# Fitting a minibinder to a DUF234 domain-containing protein

How can one small protein cover greasy side chains, satisfy the backbone of a strand and live among both acids and bases? That is the problem posed by this site on a DUF234 domain-containing protein. Our candidate is a 94-residue minibinder.

Target sequence: MFRFTKIGKWWHKDKEIDILALNEKTKEILFAECKWQNKVNALKIAKELAEKTQYVQWHNNKRKETFAIFAKSFSKRINEYEGRKVYCFDLKDLENYWKIFKRKINSGVANLLYN

Starting binder: QLYSVSGISPSEILMDAFLVREEKKLNPKSKGILLKYKPKKPEEIEEDEEEEEKELLKNMEFYTREEGEEVVYTEEQLQEYINRREKVLEKLRQ

Computed backbone of the complex, before any changes:
């Protein structure tokens, strides 16, 4: 997953993208959709994302696009959609992330407490 | 005592942004608490913005602070961050 320089919510008129992350130097962009339900069909969500993301006016012909989808569980997972890498994150992925991240915090983050 | 968190991967930043979003759905009036990260220092700071990039940025609400600032946390701030994220995760498990 590429390194982000900016991350946030995007909107334009009646369209919203839940999470948009980008790298201004590499022209890489990630679009994420959050649908916190069981049995989410990732292919359907990716299609909806692709229809919305064409309205994001940012290096449209040169940018490298990535998708991410957050759901409680998936009925169908994909790893690619029309040349874009797709990341599917479910509840187990969030639990694992939090366990690891909390360890980093509780270990006292040795590199920054001294200064 | 003051703390800063480093070594945060892009996946970790993305998942934290999702948790902020879910927290706002539970309490729309809450001010987000973000565990900010220090991004890799770009070689050139001011020269990278174009008219197209300025237009995109007007249509974004950012989850993280502006680049270049050192962010330091108290132990109380870190514990509050942990507590709020655990509340969100508890709701997401239901």
């Amino acid at each position: 997953m590429f390194r982000f320089t900016k991350i946030g919510k995007w909107w334009h008129k009646d369209k919203e993208i839940d999470i948009l992350a980008l790298n201004e130097k590499t022209k890489e962009i990630l679009f994420a959709e959050c649908k916190w339900q069981n049995k989410v069909n990732a292919l359907k969500i990716a299609k909806e994302l692709a229809e919305k993301t064409q309205y994001v006016q940012w290096h449209n012909n040169k940018r490298k696009e990535t998708f991410a989808i957050f759901a409680k569980s998936f009925s169908k997972r994909i790893n690619e959609y029309e040349g874009r890498k797709v990341y599917c994150f479910d509840l187990k992925d969030l639990e694992n992330y939090w366990k690891i991240f909390k360890r980093k915090i509780n270990s006292g983050v040795a590199n920054l407490l001294y200064n | 005592q003051l703390y800063s968190v480093s070594g945060i991967s892009p996946s970790e930043i993305l998942m934290d942004a999702f948790l902020v979003r879910e927290e706002k759905k539970l309490n729309p009036k809450s001010k987000g608490i973000l565990l900010k990260y220090k991004p890799k220092k770009p070689e050139e700071i001011e020269e990278d913005e174009e008219e197209e990039e300025k237009e995109l940025l007007k249509n974004m609400e950012f989850y993280t602070r502006e680049e270049g600032e050192e962010v330091v946390y108290t132990e109380e701030q870190l514990q509050e961050y942990i507590n709020r994220r655990e509340k969100v995760l508890e709701k997401l498990r239901q």

Every structure and binding verdict here comes from computation, with no experiment behind it. Each trial makes one or more swaps in the binder and is compared with the incumbent, the leading design at that moment. Only an improvement replaces it.

## 1. Glu53Thr

Q: Is Glu53Thr a predicted improvement or a regression in binding?

A: An improvement, and it becomes the incumbent. In the binder's second helix, Glu53 lies against target Trp58 and near the like-charged target Glu24. Threonine removes that charge and hydrogen-bonds to Trp58, and both effects plausibly help. Binder Glu50 also gains a salt bridge to target Lys27 and a hydrogen bond to target His59.

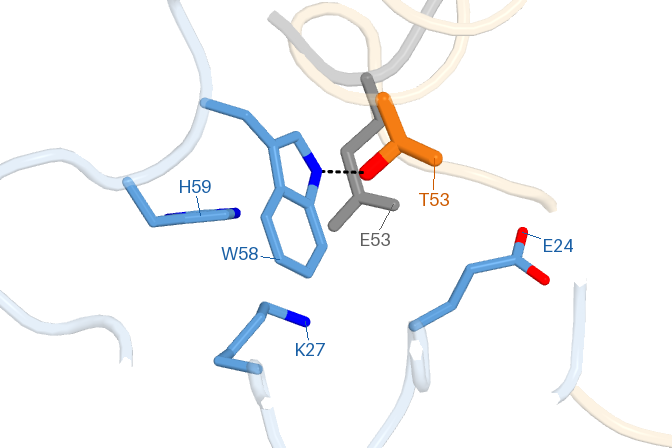
Glu53Thr with target Glu24, Lys27, Trp58 and His59, showing the old side chain in gray, the new in orange and target residues in blue. These views use one predicted model apiece and draw its polar contacts as dashes; some don't hold up in repeat predictions, and the text doesn't count them.

## 2. Glu52Arg

Q: Is Glu52Arg likely to strengthen binding?

A: No, it probably weakens it. Glu52, in the same helix, rests against target Trp58 and His59 and hydrogen-bonds to the latter's backbone. Arginine only grazes them, and binder Glu50 loses both its new bonds. A long cation seems unable to replace this hydrogen-bond acceptor.

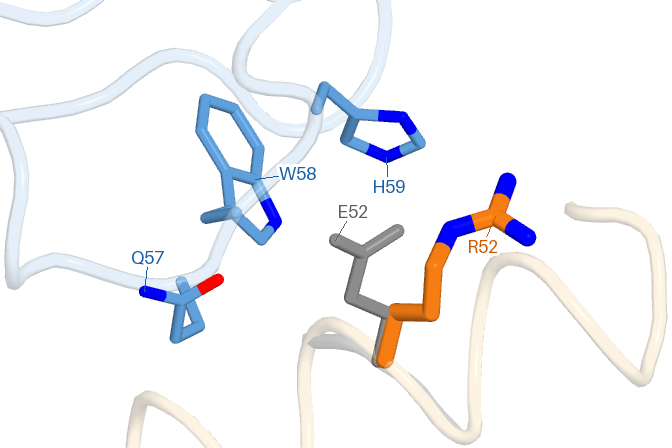
Glu52Arg with target Gln57, Trp58 and His59.

## 3. Glu22Lys+Glu61Asp

Q: Does Glu22Lys+Glu61Asp enhance predicted binding?

A: Yes, greatly, and both swaps join Thr53 in the incumbent. Position 22, in the first helix, has no lasting target contact either way. In the third strand, Asp61 retains the backbone pairing with target Lys9 and adds contact with target Trp11.

Binder Tyr37, Leu56 and Met60 newly reach target Ile7, Leu20 and Lys9, respectively, although the Glu50 salt bridge goes. The strand region may sit more snugly, but we cannot credit either swap alone.

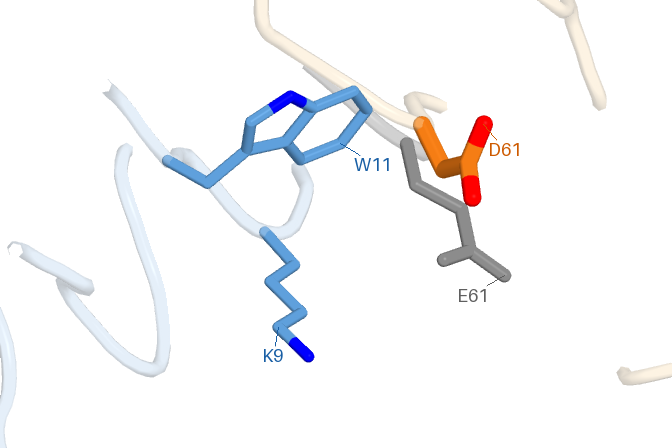
Glu61Asp with target Lys9 and Trp11.

## 4. Ser4Asp+Asp61Phe

Q: Would Ser4Asp+Asp61Phe be expected to disrupt binding?

A: Yes, predicted binding weakens. Ser4, in the first strand, pairs its backbone with target Asn111 and touches target Leu113, and aspartate loses both interactions. Phe61 stays paired with target Lys9 but leaves target Trp11. Either swap could be responsible.

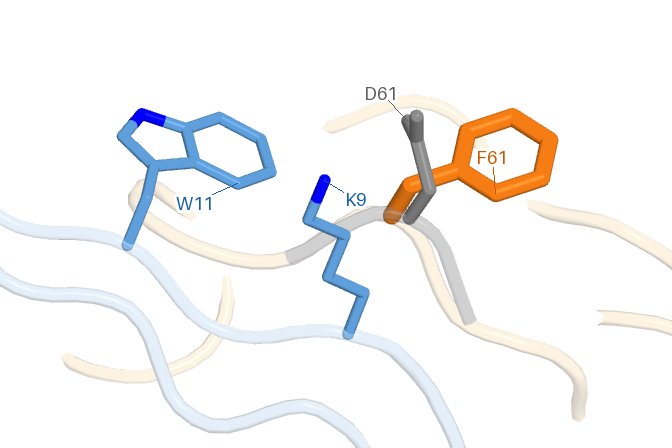
Asp61Phe with target Lys9 and Trp11.

## 5. Ile13Val+Thr53Met

Q: We need to at least match the incumbent. Is Ile13Val+Thr53Met predicted to clear that bar?

A: No, it falls far short. In the first helix, Val13 keeps the contact with target Phe4 and adds target Ile7. Met53 trades the hydrogen bond to target Trp58 for contact with target Leu22, Glu24 and Trp58. Binder Tyr37 leaves Ile7, and binder Glu49 loses its salt bridge to target Lys6. Extra packing may not repay lost polar bonds, though the two swaps cannot be separated.

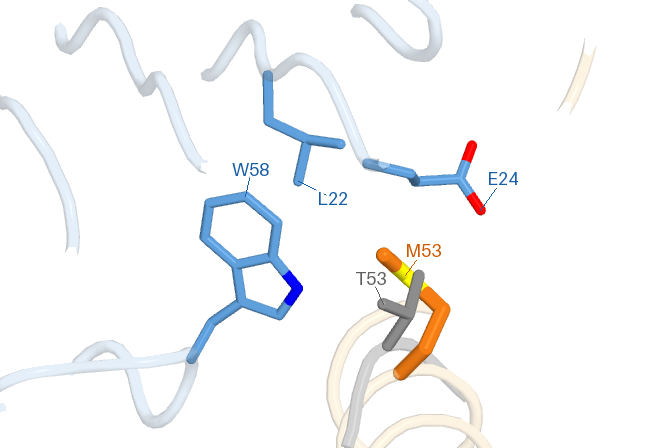
Thr53Met with target Leu22, Glu24 and Trp58.

## 6. Asp61Ile

Q: A colleague expects Asp61Ile to bind more poorly than the incumbent. Does the prediction agree?

A: Yes, and by a wide margin. Isoleucine keeps aspartate's contacts with target Lys9 and Trp11, yet the contacts that binder Tyr37, Leu56 and Met60 gained in trial 3 vanish. Considering glutamate and phenylalanine too, we may infer that a short acid suits this position, perhaps because target Lys9 is near.

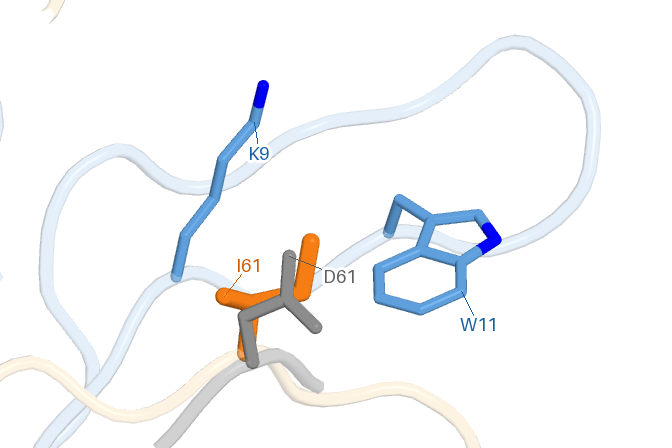
Asp61Ile with target Lys9 and Trp11.

## 7. Pro42Gly

Q: Does the model make Pro42Gly an improvement or a regression?

A: A large regression. Neither residue at this loop position holds any contact with the target, but binder Tyr37 loses its packing against target Phe4 and Ile7. Proline restricts a backbone while glycine frees it, so a looser loop is a plausible cause.

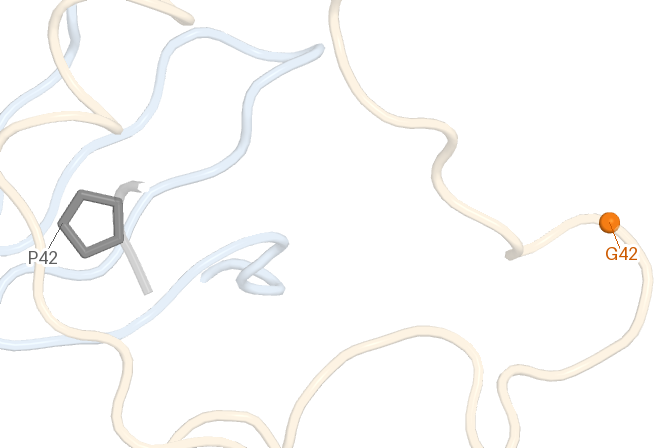
Pro42Gly, with the old binder laid onto the new pose and no target residue close enough to draw.

## 8. Glu12Tyr+Arg93Lys

Q: Is Glu12Tyr+Arg93Lys likely to tighten binding?

A: No, it is probably neutral. In the first helix, Tyr12 stays against target Tyr97 and exchanges a salt bridge with target Lys104 for contact with target Phe101. In the third helix, Lys93 preserves the salt bridge to target Glu95 and adds a backbone hydrogen bond to target Lys72. Gains and losses may cancel.

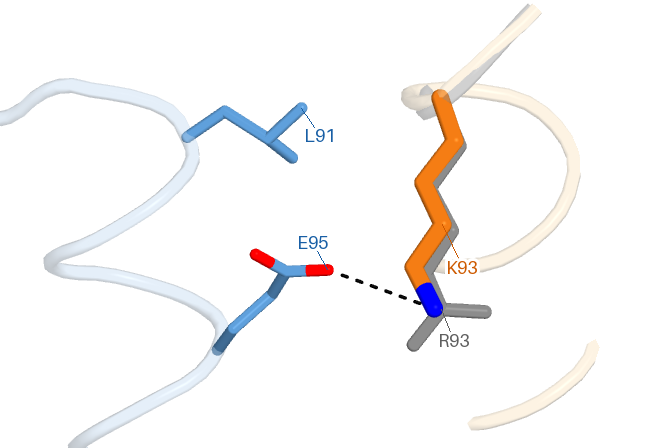
Arg93Lys with target Leu91 and Glu95.

## 9. Ser4Ala+Asn59Gln

Q: Does Ser4Ala+Asn59Gln enhance modelled binding?

A: No, it is essentially unaltered. Ala4 loses the backbone pairing with target Asn111. At the end of the second helix, the longer Gln59 remains paired with target Trp11 and adds hydrogen bonds to target Trp10 and His12. These could offset the loss, or neither change may matter much.

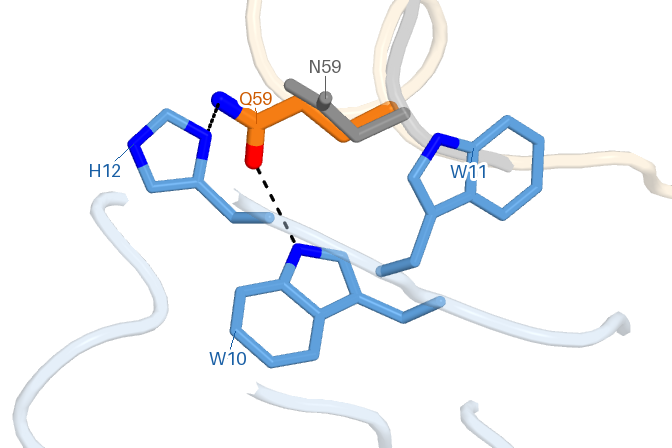
Asn59Gln with target Trp10, Trp11 and His12.

## 10. Leu89Gln

Q: Would Leu89Gln disrupt predicted binding?

A: No, binding looks undisturbed. Leu89, in the third helix, leans on target Trp98. Glutamine does likewise and adds a hydrogen bond to the backbone of target Leu94. Covering the ring apparently does not require a wholly nonpolar side chain here.

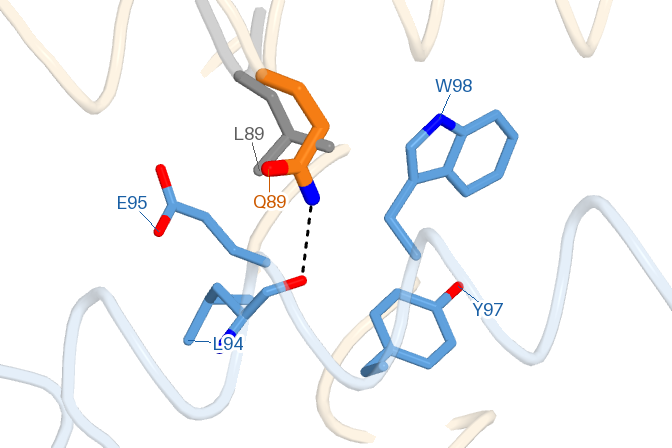
Leu89Gln with target Leu94, Glu95, Tyr97 and Trp98.

## 11. Tyr81His

Q: Is Tyr81His predicted to be at least as good as the incumbent?

A: Yes, it matches it. Tyr81, also in the third helix, spans target Trp98 and Phe101, while the smaller histidine reaches only Phe101. Binder Glu86 gains a hydrogen bond to Trp98, perhaps compensating, and binder Glu67 loses its salt bridge to target Lys25.

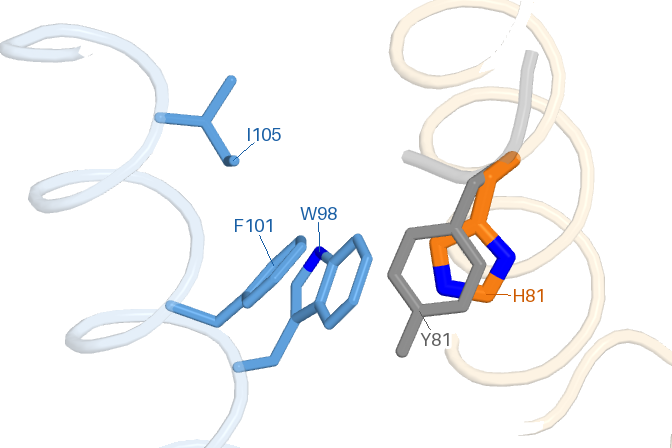
Tyr81His with target Trp98, Phe101 and Ile105.

## 12. Ser11Asn

Q: Suppose someone expects Ser11Asn to bind more poorly. Does the computation bear that out?

A: No, predicted binding is comparable. Near the start of the first helix, both small polar residues touch target Met1, and other contacts stay as they are.

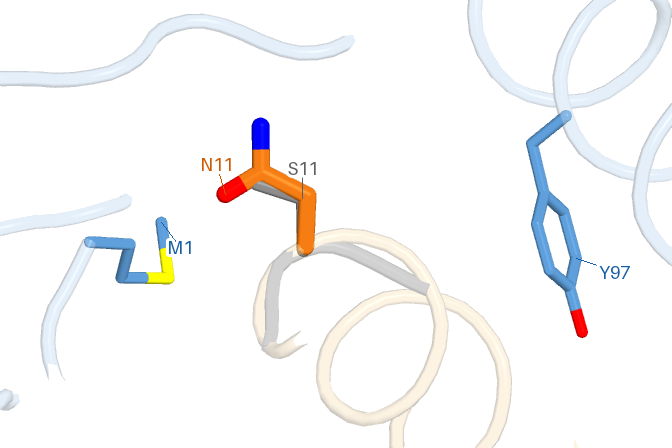
Ser11Asn with target Met1 and Tyr97.

## 13. Tyr3Phe

Q: For computed binding, is Tyr3Phe a step forward or back?

A: Neither; it performs on par. This first-strand ring stays against target Leu112 and shifts from target Asn111 to Val109. Tyrosine's hydroxyl makes no hydrogen bond to the target, which may explain why it is dispensable.

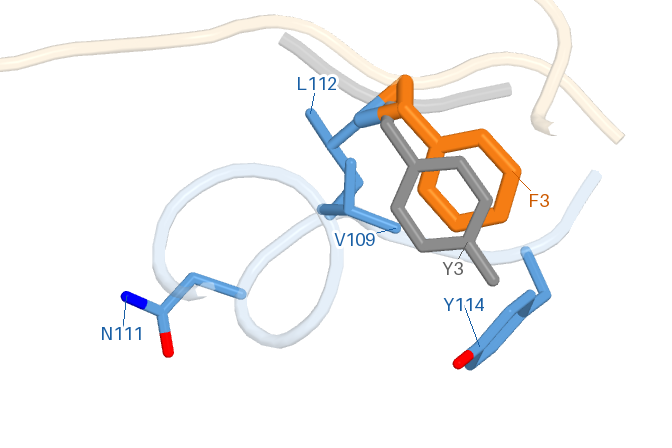
Tyr3Phe with target Val109, Asn111, Leu112 and Tyr114.

## 14. Glu67Gln

Q: Is Glu67Gln likely to strengthen binding?

A: No, it probably weakens it greatly. Glu67, in a loop after the third strand, forms a salt bridge with target Lys25. Glutamine has a similar shape but no charge, and it disengages. Binder Tyr37 also loses its hold on target Phe4 and Ile7. Since trial 11 loses the bridge without penalty, this wider change may be part of the cause.

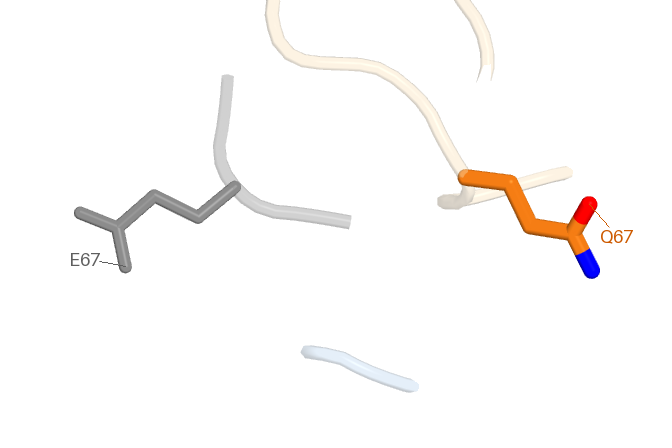
Glu67Gln, with the old binder laid onto the new pose and no target residue close enough to draw.

## 15. Leu2Lys

Q: Does Leu2Lys enhance predicted binding?

A: No, it stays about level. Leu2, in the first strand, pairs its backbone with target Leu113, whereas lysine merely brushes target Leu112. Binder Val5 gains contact with target Ile105. This end of the strand pairing appears expendable.

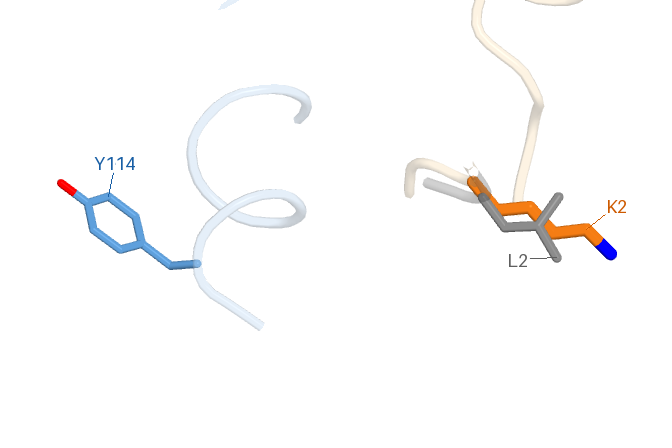
Leu2Lys with target Tyr114.

## 16. Glu50Arg

Q: Would Glu50Arg disrupt binding in the model?

A: Yes, severely. Glu50, in the loop before the second helix, hydrogen-bonds to target His59, while arginine finds no stable partner. Binder Glu49 loses its salt bridge to target Lys6, and binder Tyr37 leaves target Ile7. Reversing the charge near target Lys27 may unsettle the whole loop.

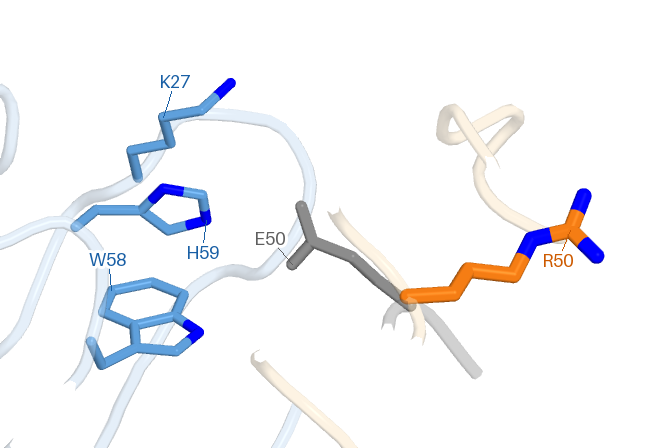
Glu50Arg with target Lys27, Trp58 and His59.

## 17. Phe18Met+Arg65Tyr

Q: Is Phe18Met+Arg65Tyr expected to hold its own against the incumbent?

A: Yes, it matches it. In the first helix, flexible Met18 occupies phenylalanine's hydrophobic pocket among target Cys34, Trp36, Phe70 and Leu94. In the third strand, Tyr65 keeps the backbone pairing with target Thr5 and removes a positive charge near target Arg3. That relief brings no net gain in this pair.

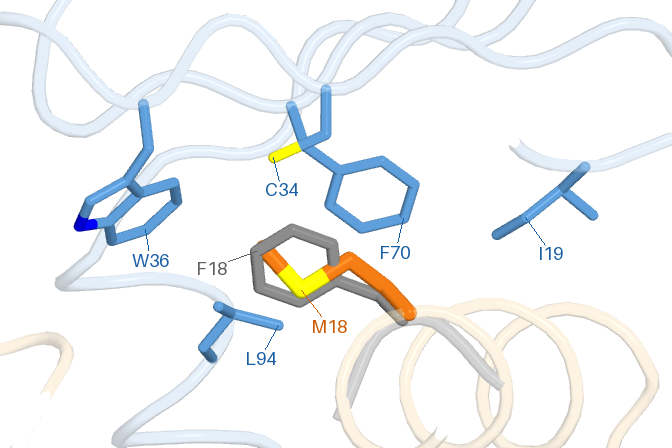
Phe18Met with target Ile19, Cys34, Trp36, Phe70 and Leu94.

## 18. Gln1Ala+Phe18Tyr

Q: A colleague suspects that Gln1Ala+Phe18Tyr binds more poorly. Is that the prediction?

A: No, modelled binding is comparable. At the binder's N terminus, alanine largely gives up glutamine's contact with target Leu112. Tyr18 meets the same pocket residues as phenylalanine, suggesting that several large, mostly nonpolar side chains fit.

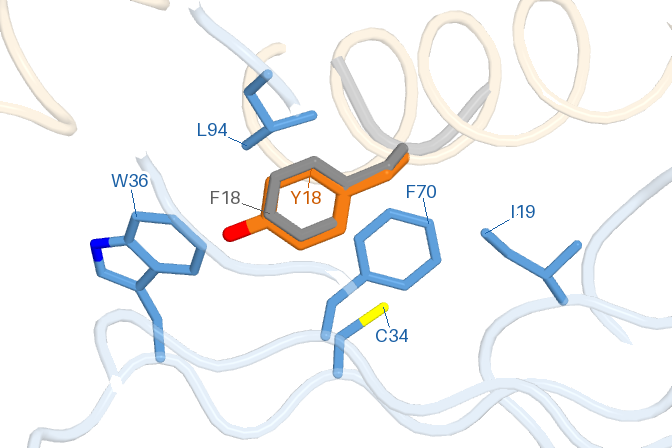
Phe18Tyr with target Ile19, Cys34, Trp36, Phe70 and Leu94.

## 19. Ser4Arg+Leu89Ile

Q: Is Ser4Arg+Leu89Ile a predicted improvement or a regression?

A: Neither; it is on par. Arg4 preserves the backbone pairing with target Asn111, with its packing moving there from target Leu113. Ile89 touches target Trp98, as leucine and glutamine do. Both positions seem to allow some variety.

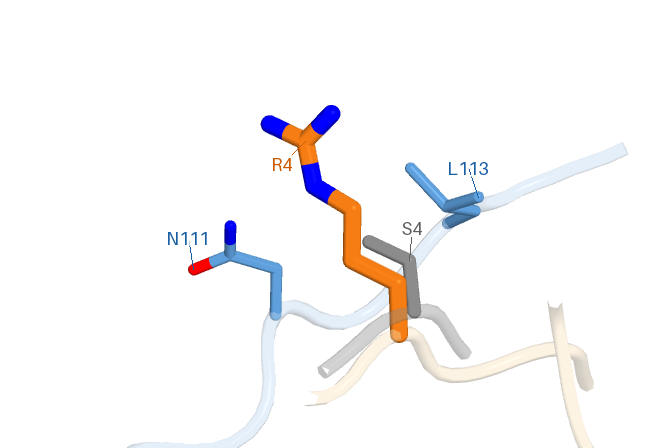
Ser4Arg with target Asn111 and Leu113.

## What this target wants

The overall best design comes from trial 3. It carries Glu22Lys+Glu53Thr+Glu61Asp and is predicted to bind far better than the start, with a confidently modelled interface.

Final binder: QLYSVSGISPSEILMDAFLVRKEKKLNPKSKGILLKYKPKKPEEIEEDEEEETKELLKNMDFYTREEGEEVVYTEEQLQEYINRREKVLEKLRQ

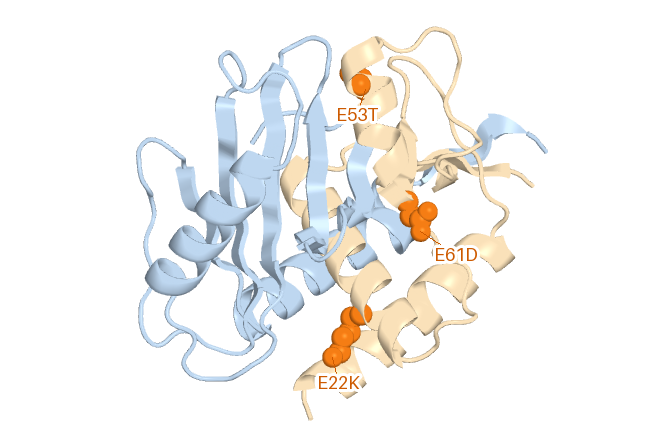
The final complex, with the target pale blue, the binder pale orange and side chains that differ from the start as orange spheres.

The predictions favor a hydrophobic face on the first helix, with binder Leu14, Met15 and a large residue at 18 covering the patch around target Phe70 and Leu94. The third helix covers target Trp98, Phe101 and Ile105, and the third strand pairs with the target's backbone. Leu14 and Met15 are never swapped, so their role rests on structure alone.

The clearest preferences concern the binder's polar residues and loops: glutamate at 50, 52 and 67, a small neutral hydrogen-bonding threonine at 53, aspartate at 61 alongside Lys22, and proline at 42. Binder Tyr37 deserves watching, since its contact with target Ile7 appears with the large gain and disappears in every large loss. Positions 2, 3, 11, 81 and 89 tolerate the swaps tried.

The models argue against arginine at binder position 50 or 52, an acid at 53 facing target Glu24, hydrophobic bulk at 61, glycine at 42 and neutralizing Glu67.